Substitutions in a nanobody directed at a Pseudomonas DUF1654 protein

The target was a DUF1654 domain-containing protein from Pseudomonas, and the sequence used may represent only one domain of it. The binder was a 119-residue nanobody. Each chain is numbered sequentially, without antibody numbering conventions.

Target sequence: MNHTASIPALPTAYDLLNTRIQRIIHAPAAQQACQACISRLPGEDEGDWAHLLESFDRSNQWLLDPQRDGSIVLRWSSAA

Starting nanobody: QVQLQESGGGLVQSGGSLRLSCAASRNSYKILTMGWYRQAPGNQRELVASINRAGDTKYVDSVKGRFTISRDIAENTVYLQMNSLNPEDTAVYYCKGLLLSGAGLSYYWGKGTQVTVSS

Computed backbone of the complex, before any changes:
């Protein structure tokens, strides 16, 4: 019961997913095109994926453009 | 199988009002951003208004101040209140929804509802 030291939290599966998507968004080609193609990889939790998509939709910065093959093109604009 | 169902279209006098509704056929889906589009004969389909789950809205300039998009998240329904209608608003109005089911994300279109504004 007694634990007083703060321990750095391990990344959750959601954190790892978000990190992977952030790396795709920030790749030089994606930043130049203001878009990136994203998809859920095998092994990534469906609930986590759904939560990520909801977070993009809730923010007014992103457009989610689902494709026929099941991938999603994420689009944004250069902010001033 | 998901279907978007529009209702509320019809014939109205210039200056009149109509309220369009769009509901998903199944309530197990989550509708993320939804938009209303319209297409007049000979024209391209254009965005009229959109709303996301946070309540953020967008409108094309020609309808600002006259149309209001809103939603009822519990009922999986979105609405377009159209006031001060004029003949240039005459079009088929389509509902488009970004629907999330499990991990799947897809756009769905309704079949459209005719709005006719007489002078």
């Amino acid at each position: 019961m007694n634990h007083t030291a703060s321990i750095p939290a391990l990344p959750t599966a959601y954190d790892l997913l978000n990190t992977r998507i952030q790396r795709i968004i920030h790749a030089p080609a994606a930043q130049q095109a203001c878009q990136a193609c994203i998809s859920r990889l095998p092994g990534e939790d469906e609930g986590d994926w759904a939560h990520l998509l909801e977070s993009f939709d809730r923010s007014n910065q992103w457009l989610l453009d689902p494709q026929r093959d099941g991938s999603i093109v994420l689009r944004w604009s250069s902010a001033a | 199988q998901v279907q978007l169902q529009e209702s509320g279209g019809g014939l109205v006098q210039s200056g009149g009002s109509l309220r369009l509704s769009c509901a998903a056929s199944r309530n197990s889906y989550k509708i993320l951003t939804m938009g209303w589009y319209r297409q007049a004969p000979g024209n391209q389909r254009e965005l009229v208004a959109s709303i996301n789950r946070a309540g953020d809205t967008k409108y094309v300039d020609s309808v600002k101040g006259r149309f209001t998009i809103s939603r009822d998240i519990a009922e999986n329904t979105v609405y377009l209140q159209m006031n001060s209608l004029n003949p240039e608003d005459t079009a088929v109005y389509y509902c488009k929804g970004l629907l999330l089911s499990g991990a799947g994300l897809s756009y769905y279109w309704g079949k459209g509802t005719q709005v006719t504004v007489s002078s």

The target site combined a helical surface (Glu46, Trp49, Ala50, Leu53, Glu54, Asp57 and Arg58), hydrophobic strand residues (Leu64, Pro66 and Ile72) and the loop residues Arg40 and Asn60. The nanobody's CDR1 and CDR2 loops met the charged stretch from Glu54 to Arg58, while CDR3 covered the more hydrophobic part. All structures and outcomes described here were computed, and none was measured experimentally. Each step altered the running best and was compared with it.

The first step changed Leu32 to Glu and Gly102 to Asn, and the design ranked far worse, with no reliable binding pose. Leu32 had rested against target Asp57, while Gly102 only grazed target Ala50. A carboxylate beside Asp57 could be repelled, although the two substitutions were not separated.

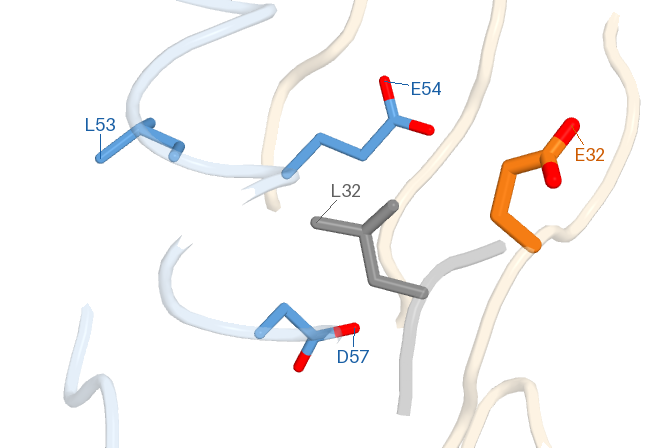
Leu32 to Glu beside target Leu53, Glu54 and Asp57, with the old side chain gray, the new one orange and target residues blue. Dashes in these pictures mark polar contacts in a single prediction; the text counts only contacts that most of the models share.

Lys30 to Gln, Leu100 to Phe and Tyr107 to Asn together lowered predicted affinity. At position 30, a salt bridge to target Glu54 became a neutral hydrogen bond. Phe100 lay against target Ala50 and Leu53 instead of Ala50 and Glu54, and Asn107 kept contact with target Pro66 but lost the hydrogen bond to the Leu64 backbone. Binder Arg53 gained a salt bridge to Glu54, while several packing contacts disappeared elsewhere, so no single cause stood out.

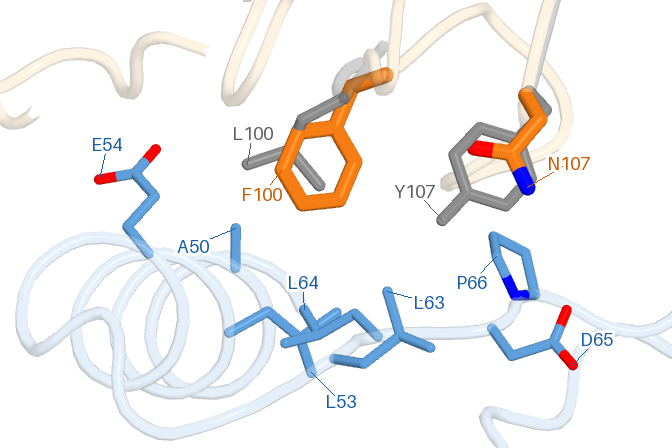
Leu100 to Phe and Tyr107 to Asn, with target residues including Ala50, Leu53, Glu54, Leu64 and Pro66.

With Ala54 to Gly alone, the design ranked far better and became the running best. The alanine in CDR2 had pressed against target Arg58, which the glycine hardly reached. Removing the methyl group may have relieved crowding or allowed a more favorable loop conformation.

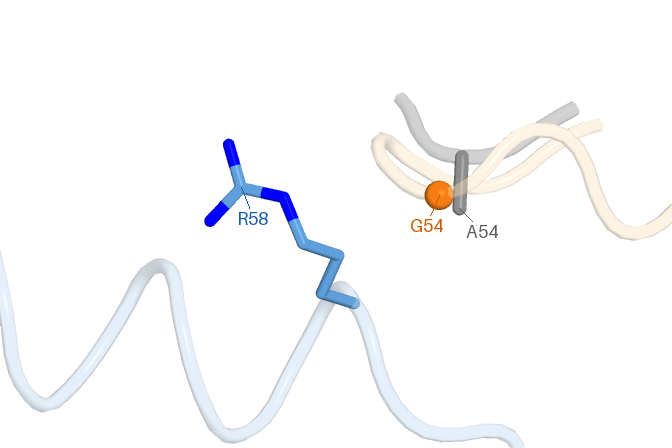
Ala54 to Gly next to target Arg58.

The next step combined Arg53 to Lys, Leu100 to Gly and Leu105 to Met; it ranked far worse and gave no dependable pose. Binder Arg53 had formed a salt bridge with target Glu54 and a backbone hydrogen bond to Asp57, although it also lay near the like-charged Arg58. Leu100 had covered target Ala50 and Glu54, and Leu105 had nestled among target Leu53, Leu64, Pro66 and Ile72. Glycine removed one hydrophobic side chain outright, but any of the three changes could have contributed.

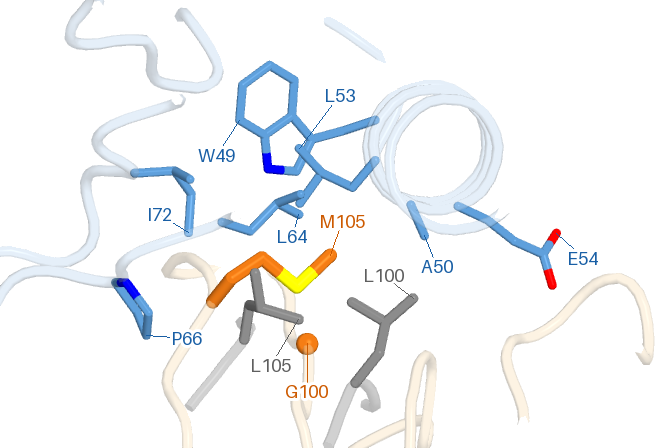
Leu105 to Met and Leu100 to Gly, with target Trp49, Ala50, Leu53, Glu54, Leu64, Pro66 and Ile72.

Predicted affinity decreased when binder Lys58 was changed to Arg. Neither side chain made a persistent contact with the target, and the charge was conserved, so the contacts did not explain the loss.

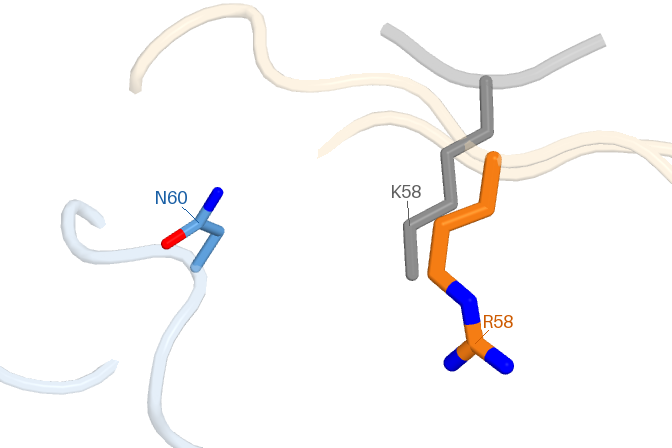
Lys58 to Arg near target Asn60.

Gly54 to Ala, paired with Ala103 to Gly, gave a much lower predicted affinity. The restored alanine only brushed target Arg58, while position 103 exchanged packing against target Glu46 for a backbone hydrogen bond to Trp49. The result agreed with the earlier preference for Gly54, though the lost methyl group at 103 may also have mattered.

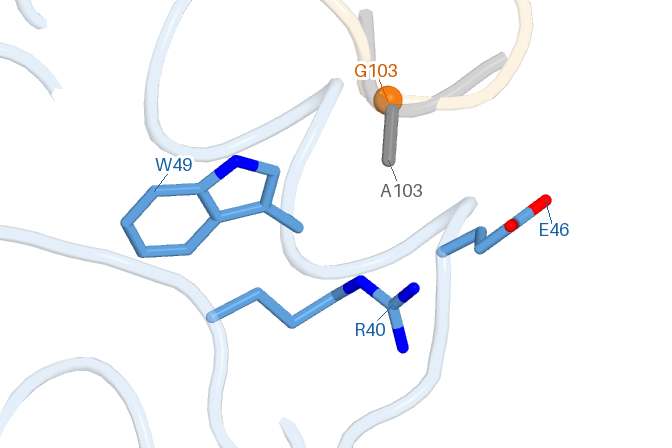
Ala103 to Gly with target Arg40, Glu46 and Trp49.

Leu100 to Phe, now on its own, ranked far worse, and no credible pose emerged. Leucine had fitted against target Ala50 and Glu54, where a rigid aromatic ring may have been harder to accommodate. Phe100 had retained a pose in the second step, so its effect apparently depended on the surrounding sequence.

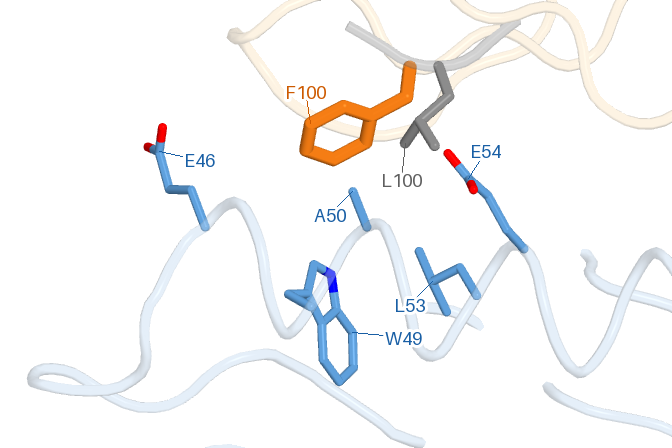
Leu100 to Phe against target Glu46, Trp49, Ala50, Leu53 and Glu54.

A design carrying Arg53 to His and Leu105 to Phe also ranked far worse and could not be placed with confidence. Histidine, shorter and mostly neutral, would be a poor replacement in the salt bridge to target Glu54. Phenylalanine may have been too bulky for the hydrophobic patch that held Leu105.

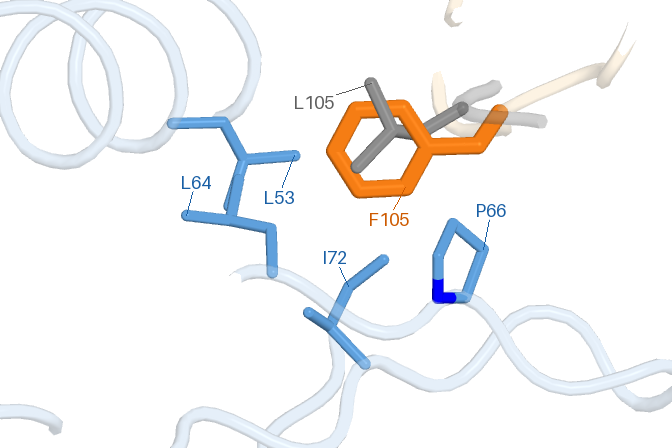
Leu105 to Phe among target Leu53, Leu64, Pro66 and Ile72.

Changing binder Arg53 to Tyr, Lys58 to Arg and Leu105 to Lys sharply decreased predicted affinity, again leaving the pose uncertain. Tyrosine removed the charge that paired with target Glu54, lysine brought a charge to the hydrophobic patch, and Arg at 58 had already been unfavorable alone. Because positions 53 and 105 had changed together each time, their effects remained entangled.

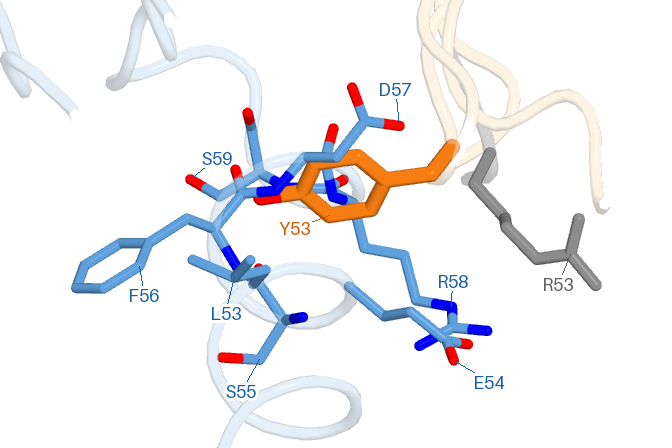
Arg53 to Tyr, laid onto the earlier design's pose, with target residues Leu53 through Ser59.

Asp56 to Asn with Ser106 to Asn left the ranking essentially unchanged, and neither was kept. Asn56 preserved the packing against target Asn60 and added a hydrogen bond to the backbone of target Arg58, while binder Asn52 gained one to the Ser59 backbone. Position 106 remained at the fringe of target Pro66. The extra hydrogen bonds thus brought no evident benefit.

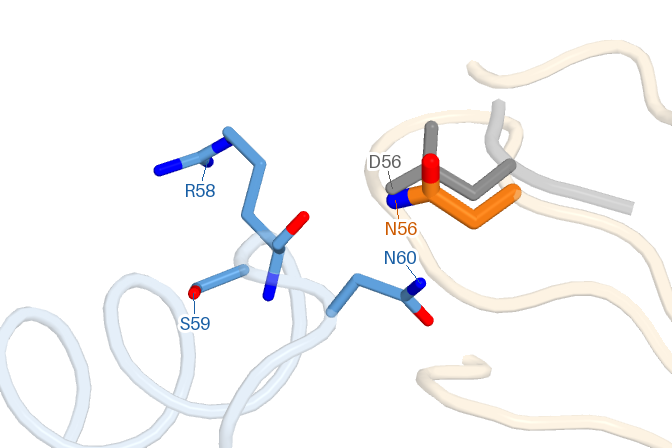
Asp56 to Asn with target Arg58, Ser59 and Asn60.

After Ile31 to Val and Leu98 to Thr, predicted affinity was much lower. Position 31 had no lasting target contact in either form, whereas Leu98 had packed against target Leu64 and Pro66 and the smaller, polar threonine held neither. That loss was the likelier cause, although contacts also shifted elsewhere, with binder Leu100 leaving target Glu54.

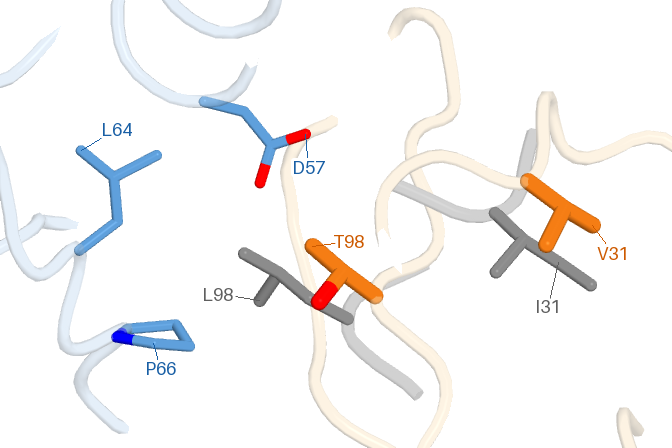
Leu98 to Thr and Ile31 to Val, with target Asp57, Leu64 and Pro66.

Leu99 to Val and Tyr107 to Ala increased predicted affinity, and both were carried forward. Position 99 stayed clear of the target, and Ala107 still touched target Pro66 but gave up the hydrogen bond to the Leu64 backbone. In CDR2, Arg53 lost its backbone bond to target Asp57 and moved away from the positive charge of target Arg58. Binder Asn52 gained a hydrogen bond to the backbone of that arginine, and binder Lys58 gained packing and a hydrogen bond at target Asn60. The benefit may therefore have come from a resettling of the interface.

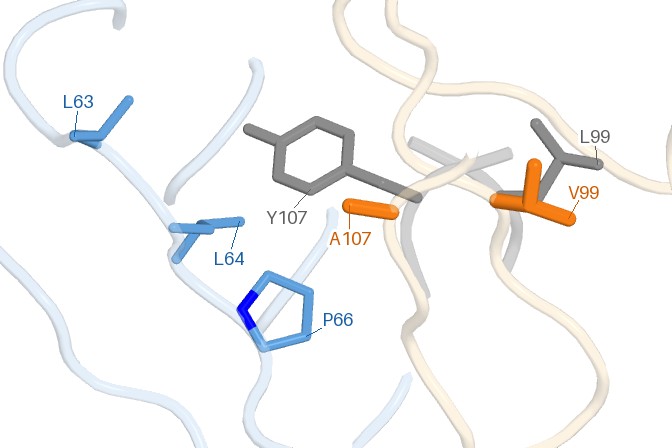
Tyr107 to Ala and Leu99 to Val, with target Leu63, Leu64 and Pro66.

The combination of Gly55 to Leu, Asp56 to Asn and Gly104 to Val ranked better and became the running best. Neither position 55 nor 104 engaged the target steadily before or after, position 56 stayed against target Asn60, and binder Leu105 lost contact with target Leu53. The contacts offered no explanation, though replacing two glycines might have stiffened the loops.

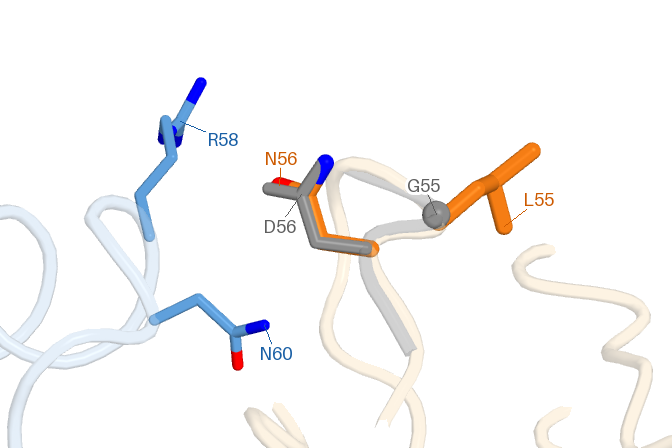
Asp56 to Asn and Gly55 to Leu near target Arg58 and Asn60.

Asn56 to Leu made no appreciable difference to predicted affinity, so asparagine stayed. Both residues packed against target Asn60, as aspartate had, suggesting that this contact did not require a polar side chain.

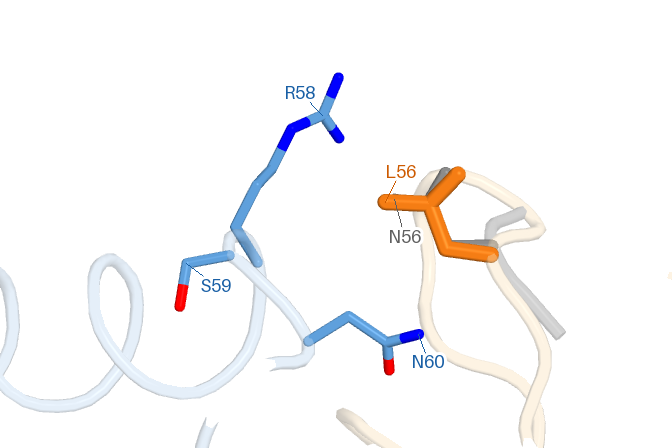
Asn56 to Leu with target Arg58, Ser59 and Asn60.

With Asn52 to Gly and Ala107 to Ile, the design ranked worse. Asn52 had hydrogen-bonded to the backbone of target Asp57 and Arg58, whereas glycine merely skimmed Asn60. Ile107 packed more fully against target Pro66, and binder Leu98 and Leu105 regained target Leu64 and Leu53, respectively. The added packing apparently did not make up for the lost bonds.

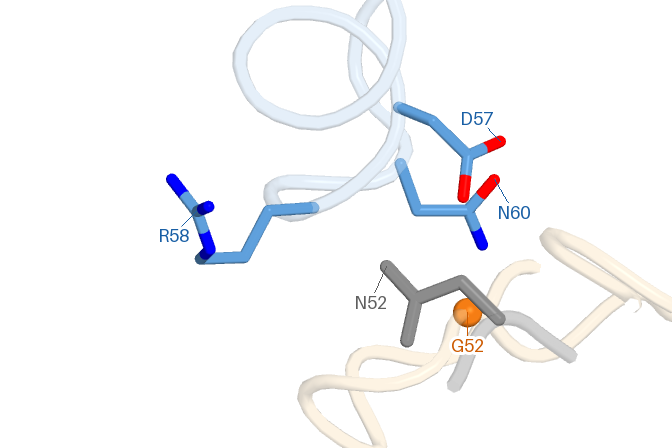
Asn52 to Gly with target Asp57, Arg58 and Asn60.

Asn52 to Asp together with Gly102 to Leu caused a large decrease in predicted affinity. Aspartate lacks the amide group that donates hydrogen bonds to backbone carbonyls, and it barely reached target Asp57 and Arg58. Leu102 traded a marginal contact with target Ala50 for one with Glu46, and binder Asn56 lost target Asn60. Both replacements of Asn52 thus pointed to its amide, although neither was tested alone.

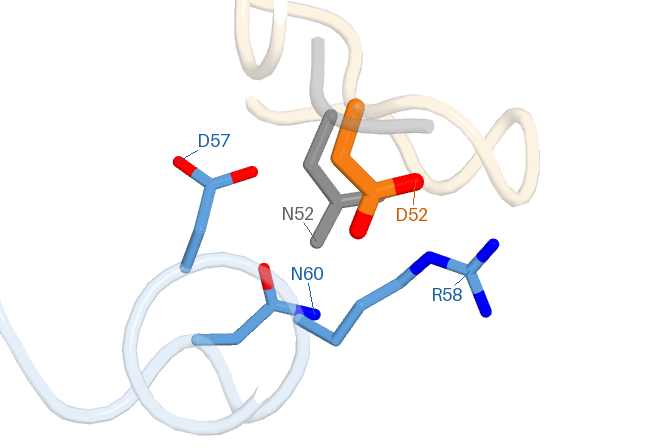
Asn52 to Asp with target Asp57, Arg58 and Asn60.

Binder Arg53 to Lys, Lys58 to Thr and Leu100 to Tyr together ranked far worse. Position 53 had only slight contact before and after, but Thr58 lost both the packing and the hydrogen bond at target Asn60. Tyr100 left target Glu54, lay against Trp49, Ala50 and Leu53, and hydrogen-bonded to the Glu46 backbone. Even with further contacts from binder Asn52 and Asn56, this broader footprint did not improve the design.

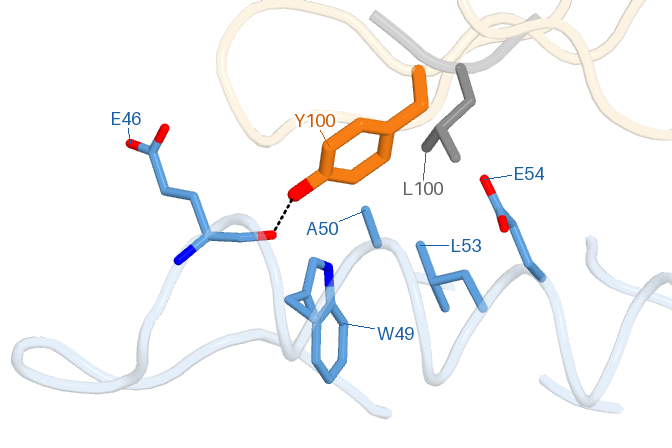
Leu100 to Tyr with target Glu46, Trp49, Ala50, Leu53 and Glu54.

The best design overall carried Ala54 to Gly, Gly55 to Leu, Asp56 to Asn, Leu99 to Val, Gly104 to Val and Tyr107 to Ala. It ranked far better than the starting nanobody, and its interface was predicted with confidence.

Final sequence: QVQLQESGGGLVQSGGSLRLSCAASRNSYKILTMGWYRQAPGNQRELVASINRGLNTKYVDSVKGRFTISRDIAENTVYLQMNSLNPEDTAVYYCKGLVLSGAVLSAYWGKGTQVTVSS

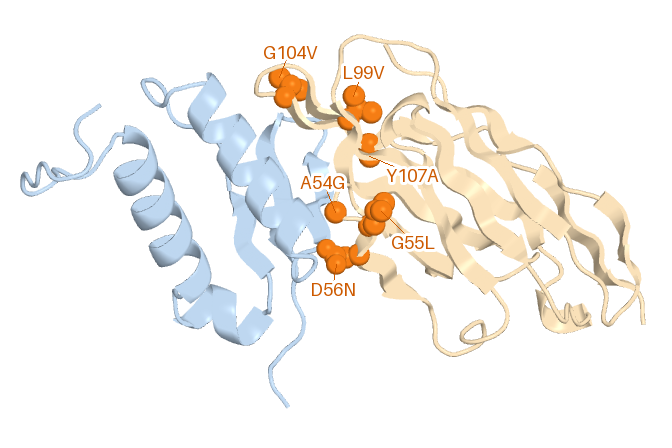
The final complex, with the target pale blue, the binder pale orange and side chains that differ from the start as orange spheres.

Taken together, the predictions favored a binder that met the target's charged stretch with a Lys30 salt bridge to Glu54, Leu32 packing on Glu54 and Asp57, and Thr33 hydrogen bonds to Asp57. In CDR2 they favored the Asn52 amide against the target backbone, glycine at 54 and lysine at 58 beside target Asn60, while position 56 was tolerant. In CDR3 they favored leucines at 98, 100 and 105, covering target Ala50, Leu64, Pro66 and Ile72, with a small Ala103 against target Glu46.

The clearest things to avoid, from single substitutions, were alanine at binder position 54, arginine at 58 and phenylalanine at 100. Combined substitutions also argued, less directly, against acidic residues near target Asp57, enlarging Gly102, and replacing Arg53, Leu98 or Leu105. Additional contacts alone were not a dependable guide to higher predicted affinity.